# Interface changes in a nanobody designed against a four-helix-bundle protein

The target is a PA2169 family four-helix-bundle protein from an unclassified Erythrobacter.

Target sequence: MTTVDLIKNLTQTTYDSVEGYRLAAEKSDNPTLERAFARRAGDRAEILNRLNSAIQSRGEAPVTAASTQGKAHQFFLTLTEALGDSNEAAIKRVEEGEEYLAEQFRDALKREDLDKDTRMLIETAYRDVREGERFSDMLEQHYA

Starting nanobody, numbered sequentially along the chain: EVQLVESGGGLVQAGGSLRLSCVASGITSGLWNMAWYRQPPGNERDWVATIILDVTLYADSVKGRFTVSRDNAKNTLYLQMNSLEPEDTATYYCWDNYRKIWGQGTLVTVSS

Computed backbone of the complex, before any changes:
Amino acid sequence: MTTVDLIKNLTQTTYDSVEGYRLAAEKSDNPTLERAFARRAGDRAEILNRLNSAIQSRGEAPVTAASTQGKAHQFFLTLTEALGDSNEAAIKRVEEGEEYLAEQFRDALKREDLDKDTRMLIETAYRDVREGERFSDMLEQHYA
Amino acid sequence: EVQLVESGGGLVQAGGSLRLSCVASGITSGLWNMAWYRQPPGNERDWVATIILDVTLYADSVKGRFTVSRDNAKNTLYLQMNSLEPEDTATYYCWDNYRKIWGQGTLVTVSS
């Protein structure tokens, strides 16, 4: 797997979370929950933009569309459906999605063949991704 | 039904500026993942810029000269084009990446 393919894979999951949180905010009938999802989508979009800039600088097209299958799709792009069922279902989907995203970043950082710039990009993005675990804990405390 | 309508195209001298608008109708949830593309005469449609929420990304050929922005109150996407070059001559299209909808296009002609 090439370095740019690795970045694209991380970016795809990151994009799916932006879309998932944006749609969850739109569907929420609780104003506080709506704002929480909207803020999360915005914060994650900043990470997305950094990853997409790196993809573009390596001569590849940015990730701007949702995945159609796989775990990122399963967890993030079905978040609005889970929210329609219950807050508990939505919180579980957030927990699963955020854990999956963080695991992908951790696994990427275990690679021995990353050049310095790629490692720094992934490390920097991962610092921000770790905030997602706190987001899922906050949801559990306040809305479960 | 959702529709996208571009406007603001026209004839402009090299070095000039234009501002394109893309107005969306039939939308209840806003424009959050949008792009501009352009199709030069006799060529394929090329990506120009993307805006996702508040973040933007530009093709290298327009970076620093073009700015994409959005006014949610008006459901309108903008493309501010400065320092125009003859190579910028094209039909410009807005694209809703989430809804998969193209606008009809607006022609920009940059003369030398």

All structures and binding outcomes here are computational estimates, and none has been measured.

## Binder loops against the target's helices and loop

The first design has glutamine in place of Ser29 in CDR1 and glycine in place of Leu57 in CDR2. Ser29 hydrogen-bonds to target Glu26, and Leu57 rests on target Ser53, Gln56 and Pro62. Predicted association is strongly disfavored relative to the starting nanobody, which remains the template, the best design so far. No reliable binding geometry emerges. Losing the leucine's nonpolar surface may contribute, but the two effects cannot be separated.

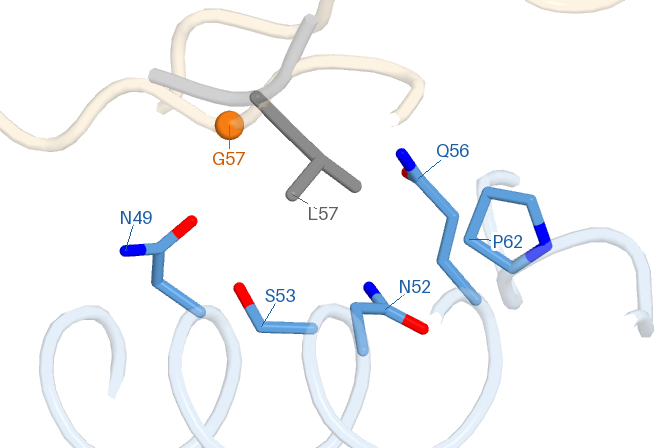
Glycine (orange) in place of binder Leu57 (gray), with target residues including Ser53, Gln56 and Pro62 in blue. Dashes in these pictures mark polar contacts in a single prediction; the text follows the consensus of the predictions, so the two can differ.

The next design combines tyrosine in place of Trp32 in CDR1 with aspartate in place of Thr50 in CDR2. Trp32 lies against target Glu19 and Arg22, while Thr50 only grazes target Thr64. Set against the template, this is predicted to be a much weaker binder. Its placement is uncertain, and either the smaller ring or the added charge could be responsible.

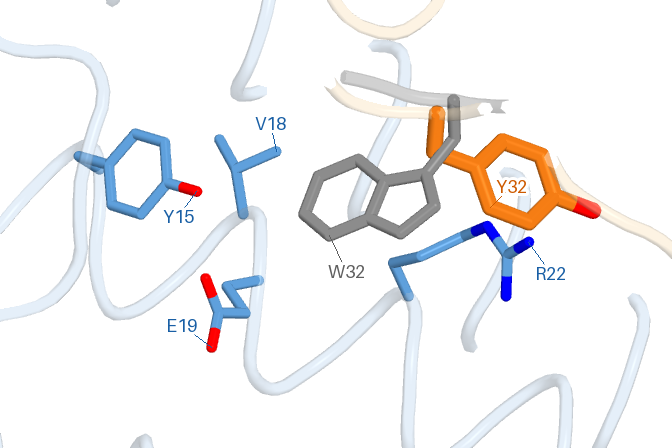
Tyrosine in place of binder Trp32, overlaid on the template's pose near target Glu19 and Arg22.

Leucine in place of Val55 in CDR2 comes with glutamine in place of Asn97 in CDR3. Val55 touches target Ala45, Glu46 and Asn49, and Asn97 hydrogen-bonds to the backbone and side chain of target Thr64. Computed affinity is sharply down, with no dependable model of the complex. Both changes lengthen a side chain, so crowding at either site is possible.

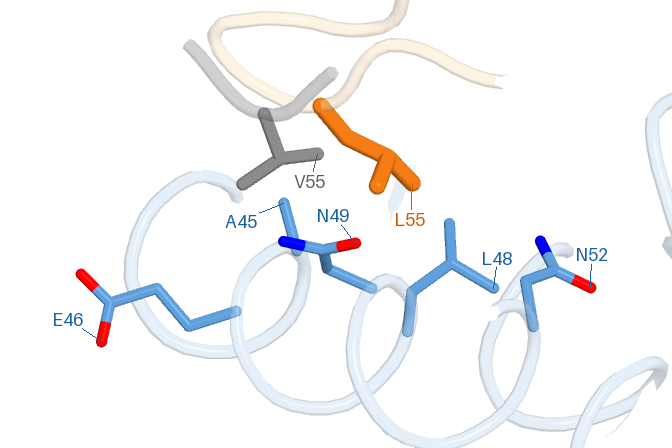
Leucine in place of binder Val55, near target Ala45, Glu46 and Asn49.

Histidine in place of Asn33 alters a CDR1 residue that hydrogen-bonds to target Tyr15 and the backbone of target Thr64. With it installed, the nanobody is expected to prove a far inferior binder. The new contacts are unresolved, but a bulkier ring probably cannot bridge helix and loop as the small amide does.

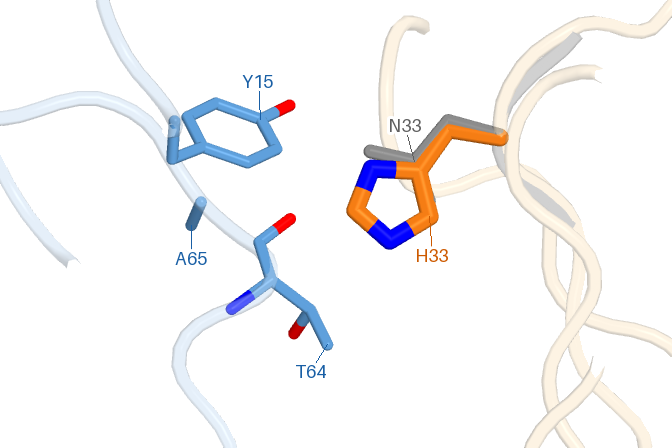
Histidine in place of binder Asn33, overlaid on the template's pose near target Tyr15 and Thr64.

Tyrosine in place of Asn97 replaces the CDR3 amide bonded to target Thr64. Benchmarked against the template, this design ranks far lower for predicted binding and has no well-defined position on the target. As with glutamine, the longer side chain may fit poorly against the target's loop.

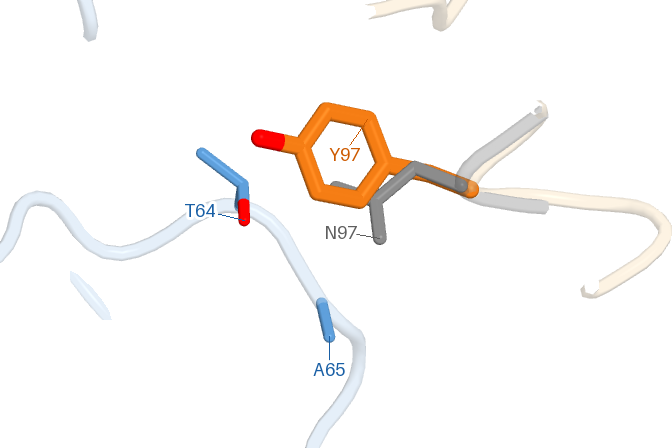
Tyrosine in place of binder Asn97, overlaid on the template's pose near target Thr64 and Ala65.

Glycine in place of Ala59 trims a CDR2 residue that only brushes target Gln56. Introducing it greatly decreases modelled affinity and leaves the binding geometry uncertain. So marginal a contact does not explain the loss, though glycine may loosen the binder's backbone.

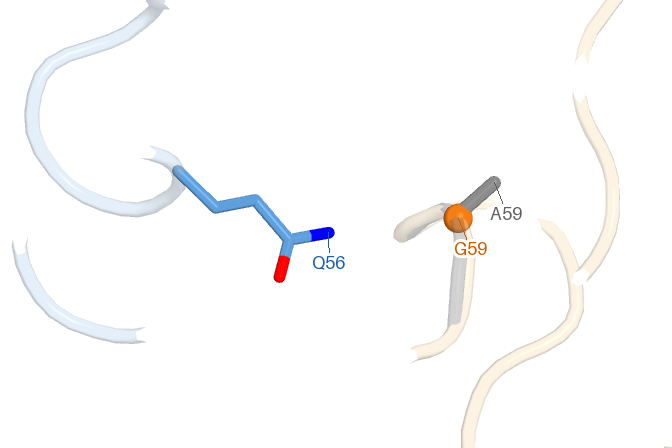
Glycine in place of binder Ala59, overlaid on the template's pose near target Gln56.

Histidine in place of Leu57 changes the CDR2 contact with target Ser53, Gln56 and Pro62. For this binder, predicted association is heavily disfavored relative to the template. No trustworthy arrangement is found, but a polar ring plausibly suits the proline's nonpolar surface less well than leucine does.

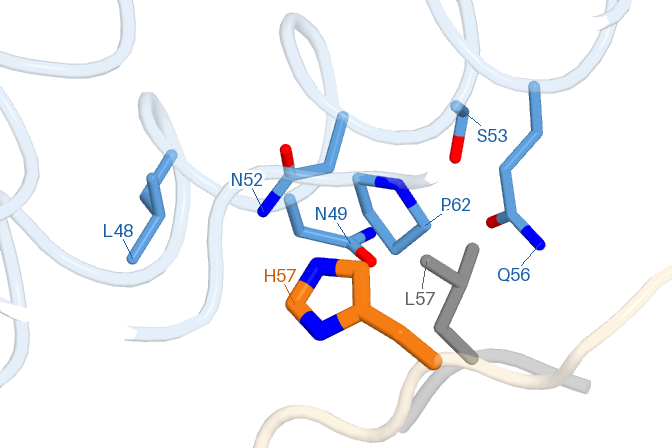
Histidine in place of binder Leu57, near target Ser53, Gln56 and Pro62.

Phenylalanine in place of Ser29 exchanges the CDR1 hydroxyl bonded to target Glu26 for an aromatic ring. Compared with the template, this design is modelled as a much weaker binder and cannot be placed with confidence. A large nonpolar group probably fits badly beside this charged stretch of helix.

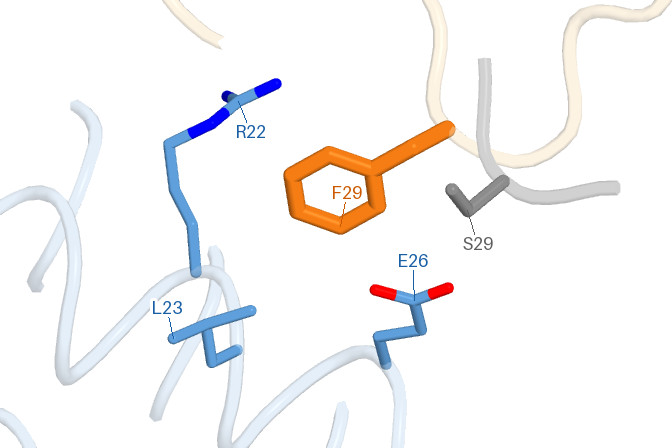
Phenylalanine in place of binder Ser29, near target Arg22, Leu23 and Glu26.

Another design pairs tryptophan in place of Ser29 with glycine in place of Ile52 in CDR2. The serine bonds to target Glu26, and the isoleucine sits against target Tyr15, Leu48 and Thr64. Predicted affinity is far down, and the starting nanobody remains the template. With the geometry unresolved, added bulk at one site and lost packing at the other are both plausible causes.

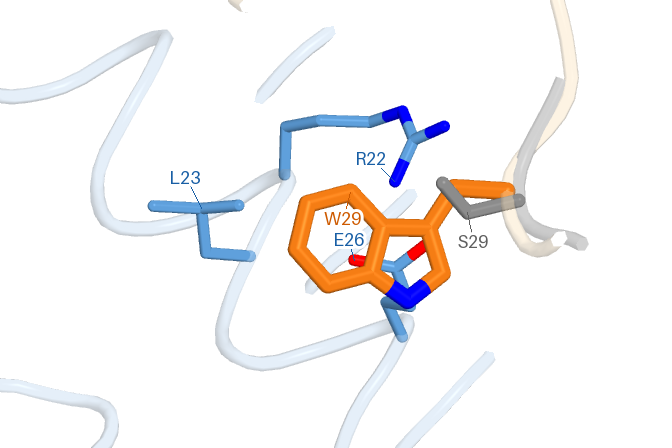
Tryptophan in place of binder Ser29, overlaid on the template's pose near target Arg22, Leu23 and Glu26.

## Aromatic contacts around target Arg22

The next design has phenylalanine in place of both Trp32 in CDR1 and Tyr98 in CDR3. Trp32 contacts target Glu19 and Arg22, and Tyr98 contacts target Glu19 and Leu23. With both installed, the nanobody is expected to prove a superior binder, and it becomes the template.

The binder shifts on the target. Phe32 now meets target Tyr15, Val18, Arg22 and Leu48, while Phe98 covers target Glu19, Arg22, Leu23 and Glu26. Binder Ser29 and the Gly30 backbone gain hydrogen bonds to target Arg22. Binder Leu53 leaves target Ala41 and takes over from binder Ile52 against target Leu48, and framework Trp47 parts from target Gln56. The purely nonpolar rings may settle better against the helices, although neither change can be credited alone.

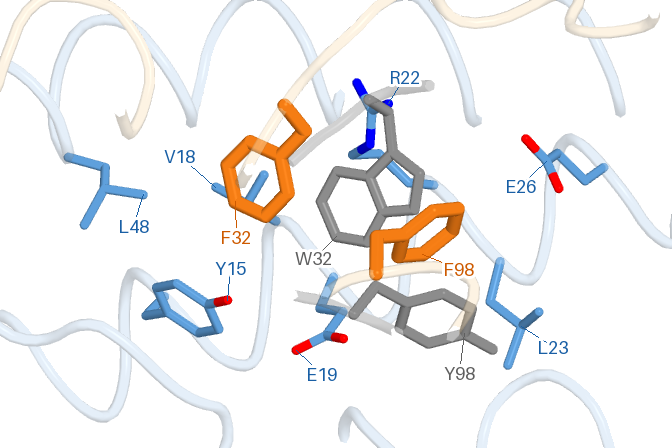
Phenylalanine in place of binder Trp32 and Tyr98, near target Tyr15, Val18, Glu19, Arg22, Leu23, Glu26 and Leu48.

Tryptophan in place of Phe32 is then combined with phenylalanine in place of Leu57. In this template, Phe32 touches target Tyr15, Val18, Arg22 and Leu48, and Leu57 touches target Pro62 and Thr64. The design ranks about equally for predicted binding, and the template is kept. Trp32 trades target Leu48 for Glu19, while Phe57 retains the leucine's partners. Binder Ser29 and Gly30 lose their hydrogen bonds to target Arg22, and binder Asn97 gains one to the target Thr64 backbone, so gains and losses may cancel.

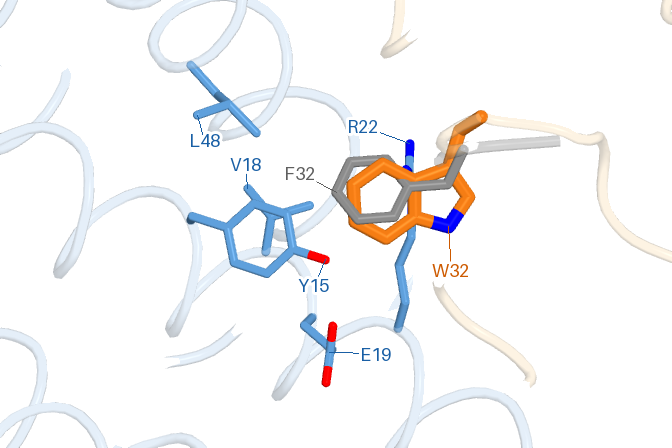
Tryptophan in place of binder Phe32, near target Tyr15, Val18, Glu19, Arg22 and Leu48.

## CDR3 and the target's charged residues

Aspartate in place of Asn97 puts a charge on a binder residue now only lightly touching target Tyr15, Glu19, Thr64 and Ala65. The change greatly decreases computed affinity, and no credible complex results. Because aspartate is close to asparagine in size, repulsion from target Glu19 is a likelier cause than crowding.

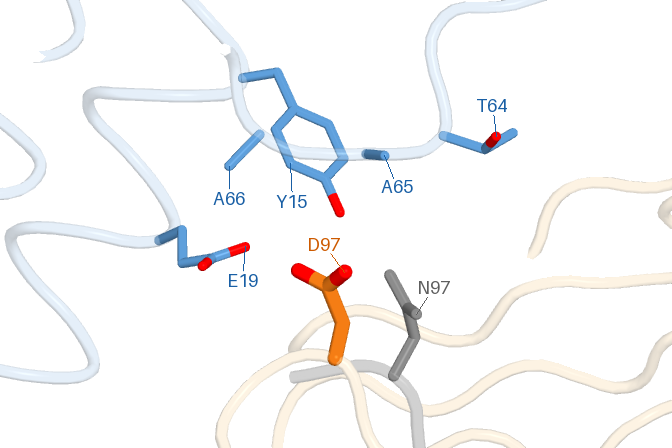
Aspartate in place of binder Asn97, near target Tyr15, Glu19, Thr64 and Ala65.

Histidine in place of Arg99 alters a CDR3 residue that forms a salt bridge with target Glu26 and lies close to the like charge of target Arg22. Predicted association is favored over the template, and this design takes its place. His99 lies against Glu26 and hydrogen-bonds to it, while the side chain of binder Ser29 loses its bonds to target Arg22 and Glu26. A mostly neutral histidine probably relieves the repulsion while still giving the glutamate a partner.

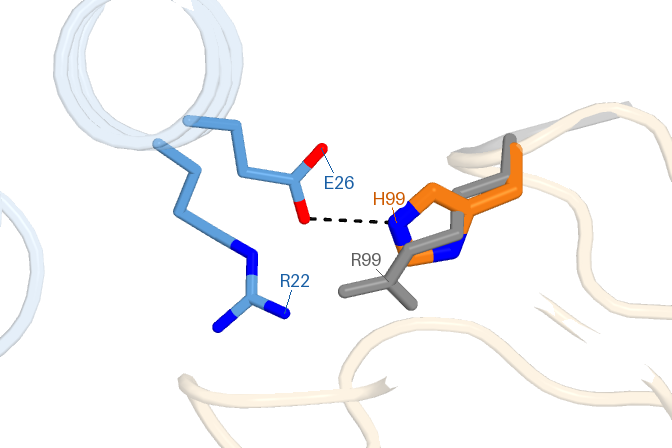
Histidine in place of binder Arg99, near target Arg22 and Glu26.

## CDR2 against target Ala45 to Thr64

Glutamine in place of Val55 comes with asparagine in place of Thr56. Val55 now rests on target Asn52, Ser53 and Pro62, and the Thr56 backbone hydrogen-bonds to target Gln56. Set against the template, this is predicted to be a weaker binder and is not carried forward. Gln55 bonds to target Asn49 and still touches Asn52, but leaves Ser53 and Pro62. Asn56 scarcely reaches target Gln56, and binder Leu57 loses target Thor64. The new hydrogen bond apparently does not repay these losses.

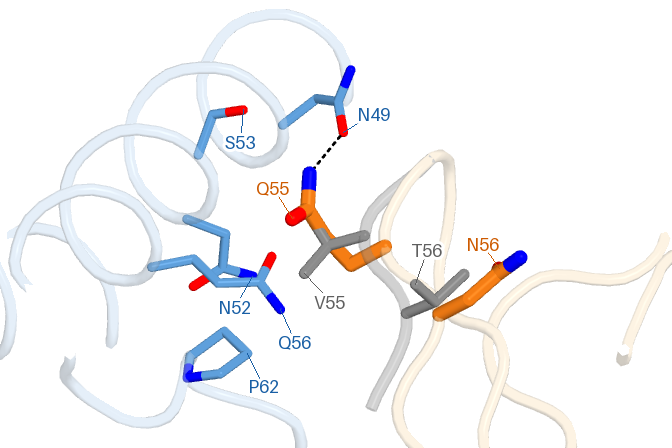
Glutamine in place of binder Val55 and asparagine in place of binder Thr56, near target Asn49, Asn52, Ser53, Gln56 and Pro62.

Glutamate in place of Ile52 changes a binder side chain that leans on target Thr64. Modelled affinity is steeply down, with no reliable placement. A likely reason is the cost of partly burying a charge near target Tyr15 and Val63.

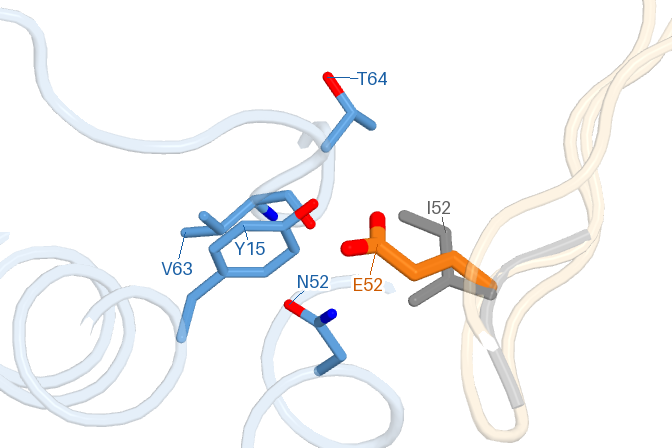
Glutamate in place of binder Ile52, overlaid on the template's pose near target Tyr15, Val63 and Thr64.

Isoleucine in place of Leu57 reshapes the binder's contact with target Pro62 and Thr64. With it installed, the nanobody is expected to be a roughly equivalent binder, so the template stands. Ile57 keeps only Pro62, suggesting that this position's contact with Thr64 is dispensable.

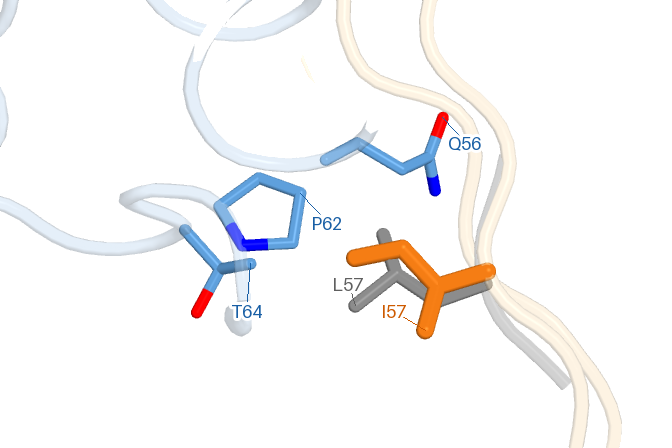
Isoleucine in place of binder Leu57, near target Gln56, Pro62 and Thr64.

Isoleucine in place of Leu53 moves the branch point of a binder side chain lying on target Ala45, Leu48 and Asn49. This design ranks about level with the template for predicted binding and is not adopted. Ile53 keeps the same partners, so the patch seems to accept either shape.

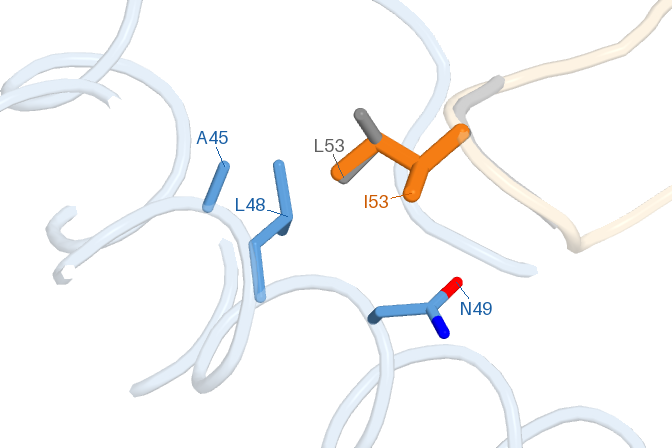
Isoleucine in place of binder Leu53, near target Ala45, Leu48 and Asn49.

## The interface as a whole

The best design carries phenylalanine in place of Trp32, phenylalanine in place of Tyr98 and histidine in place of Arg99. It is predicted to bind far better than the starting nanobody, through a confidently modelled interface.

Best design: EVQLVESGGGLVQAGGSLRLSCVASGITSGLFNMAWYRQPPGNERDWVATIILDVTLYADSVKGRFTVSRDNAKNTLYLQMNSLEPEDTATYYCWDNFHKIWGQGTLVTVSS

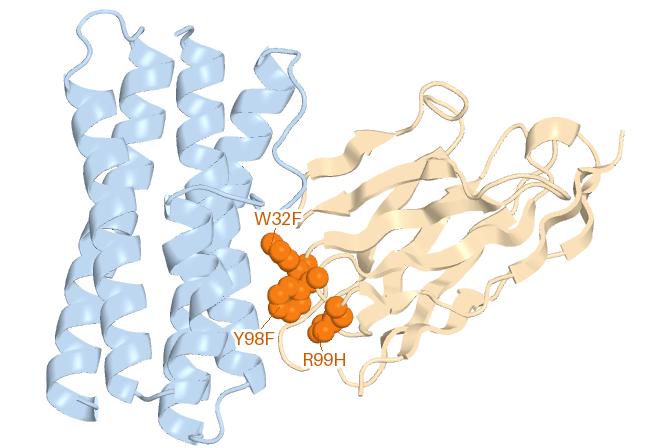
The whole complex, with the target pale blue, the binder pale orange and the changed side chains Phe32, Phe98 and His99 as orange spheres.

Along the target helix from Tyr15 to Glu26, the predictions favor aromatic rings at binder positions 32 and 98, with phenylalanine at both in the best design. At 99 they favor histidine over arginine as the partner of target Glu26. The backbones of binder Ser29 and Gly30 hold target Arg22, and the small amide of binder Asn33 links target Tyr15 to Thr64.

In CDR2, they favor nonpolar side chains at 52, 53, 55 and 57, with some freedom of shape at 53 and 57. Binder Asp54 and the Thr56 backbone add hydrogen bonds to target Asn49 and Gln56, respectively.

The predictions argue against bulk at binder positions 29, 33 and 97, negative charge at 52 or 97, histidine at 57 and glycine at 59. Of these, only the charge changes are tested after the binder's shift on the target.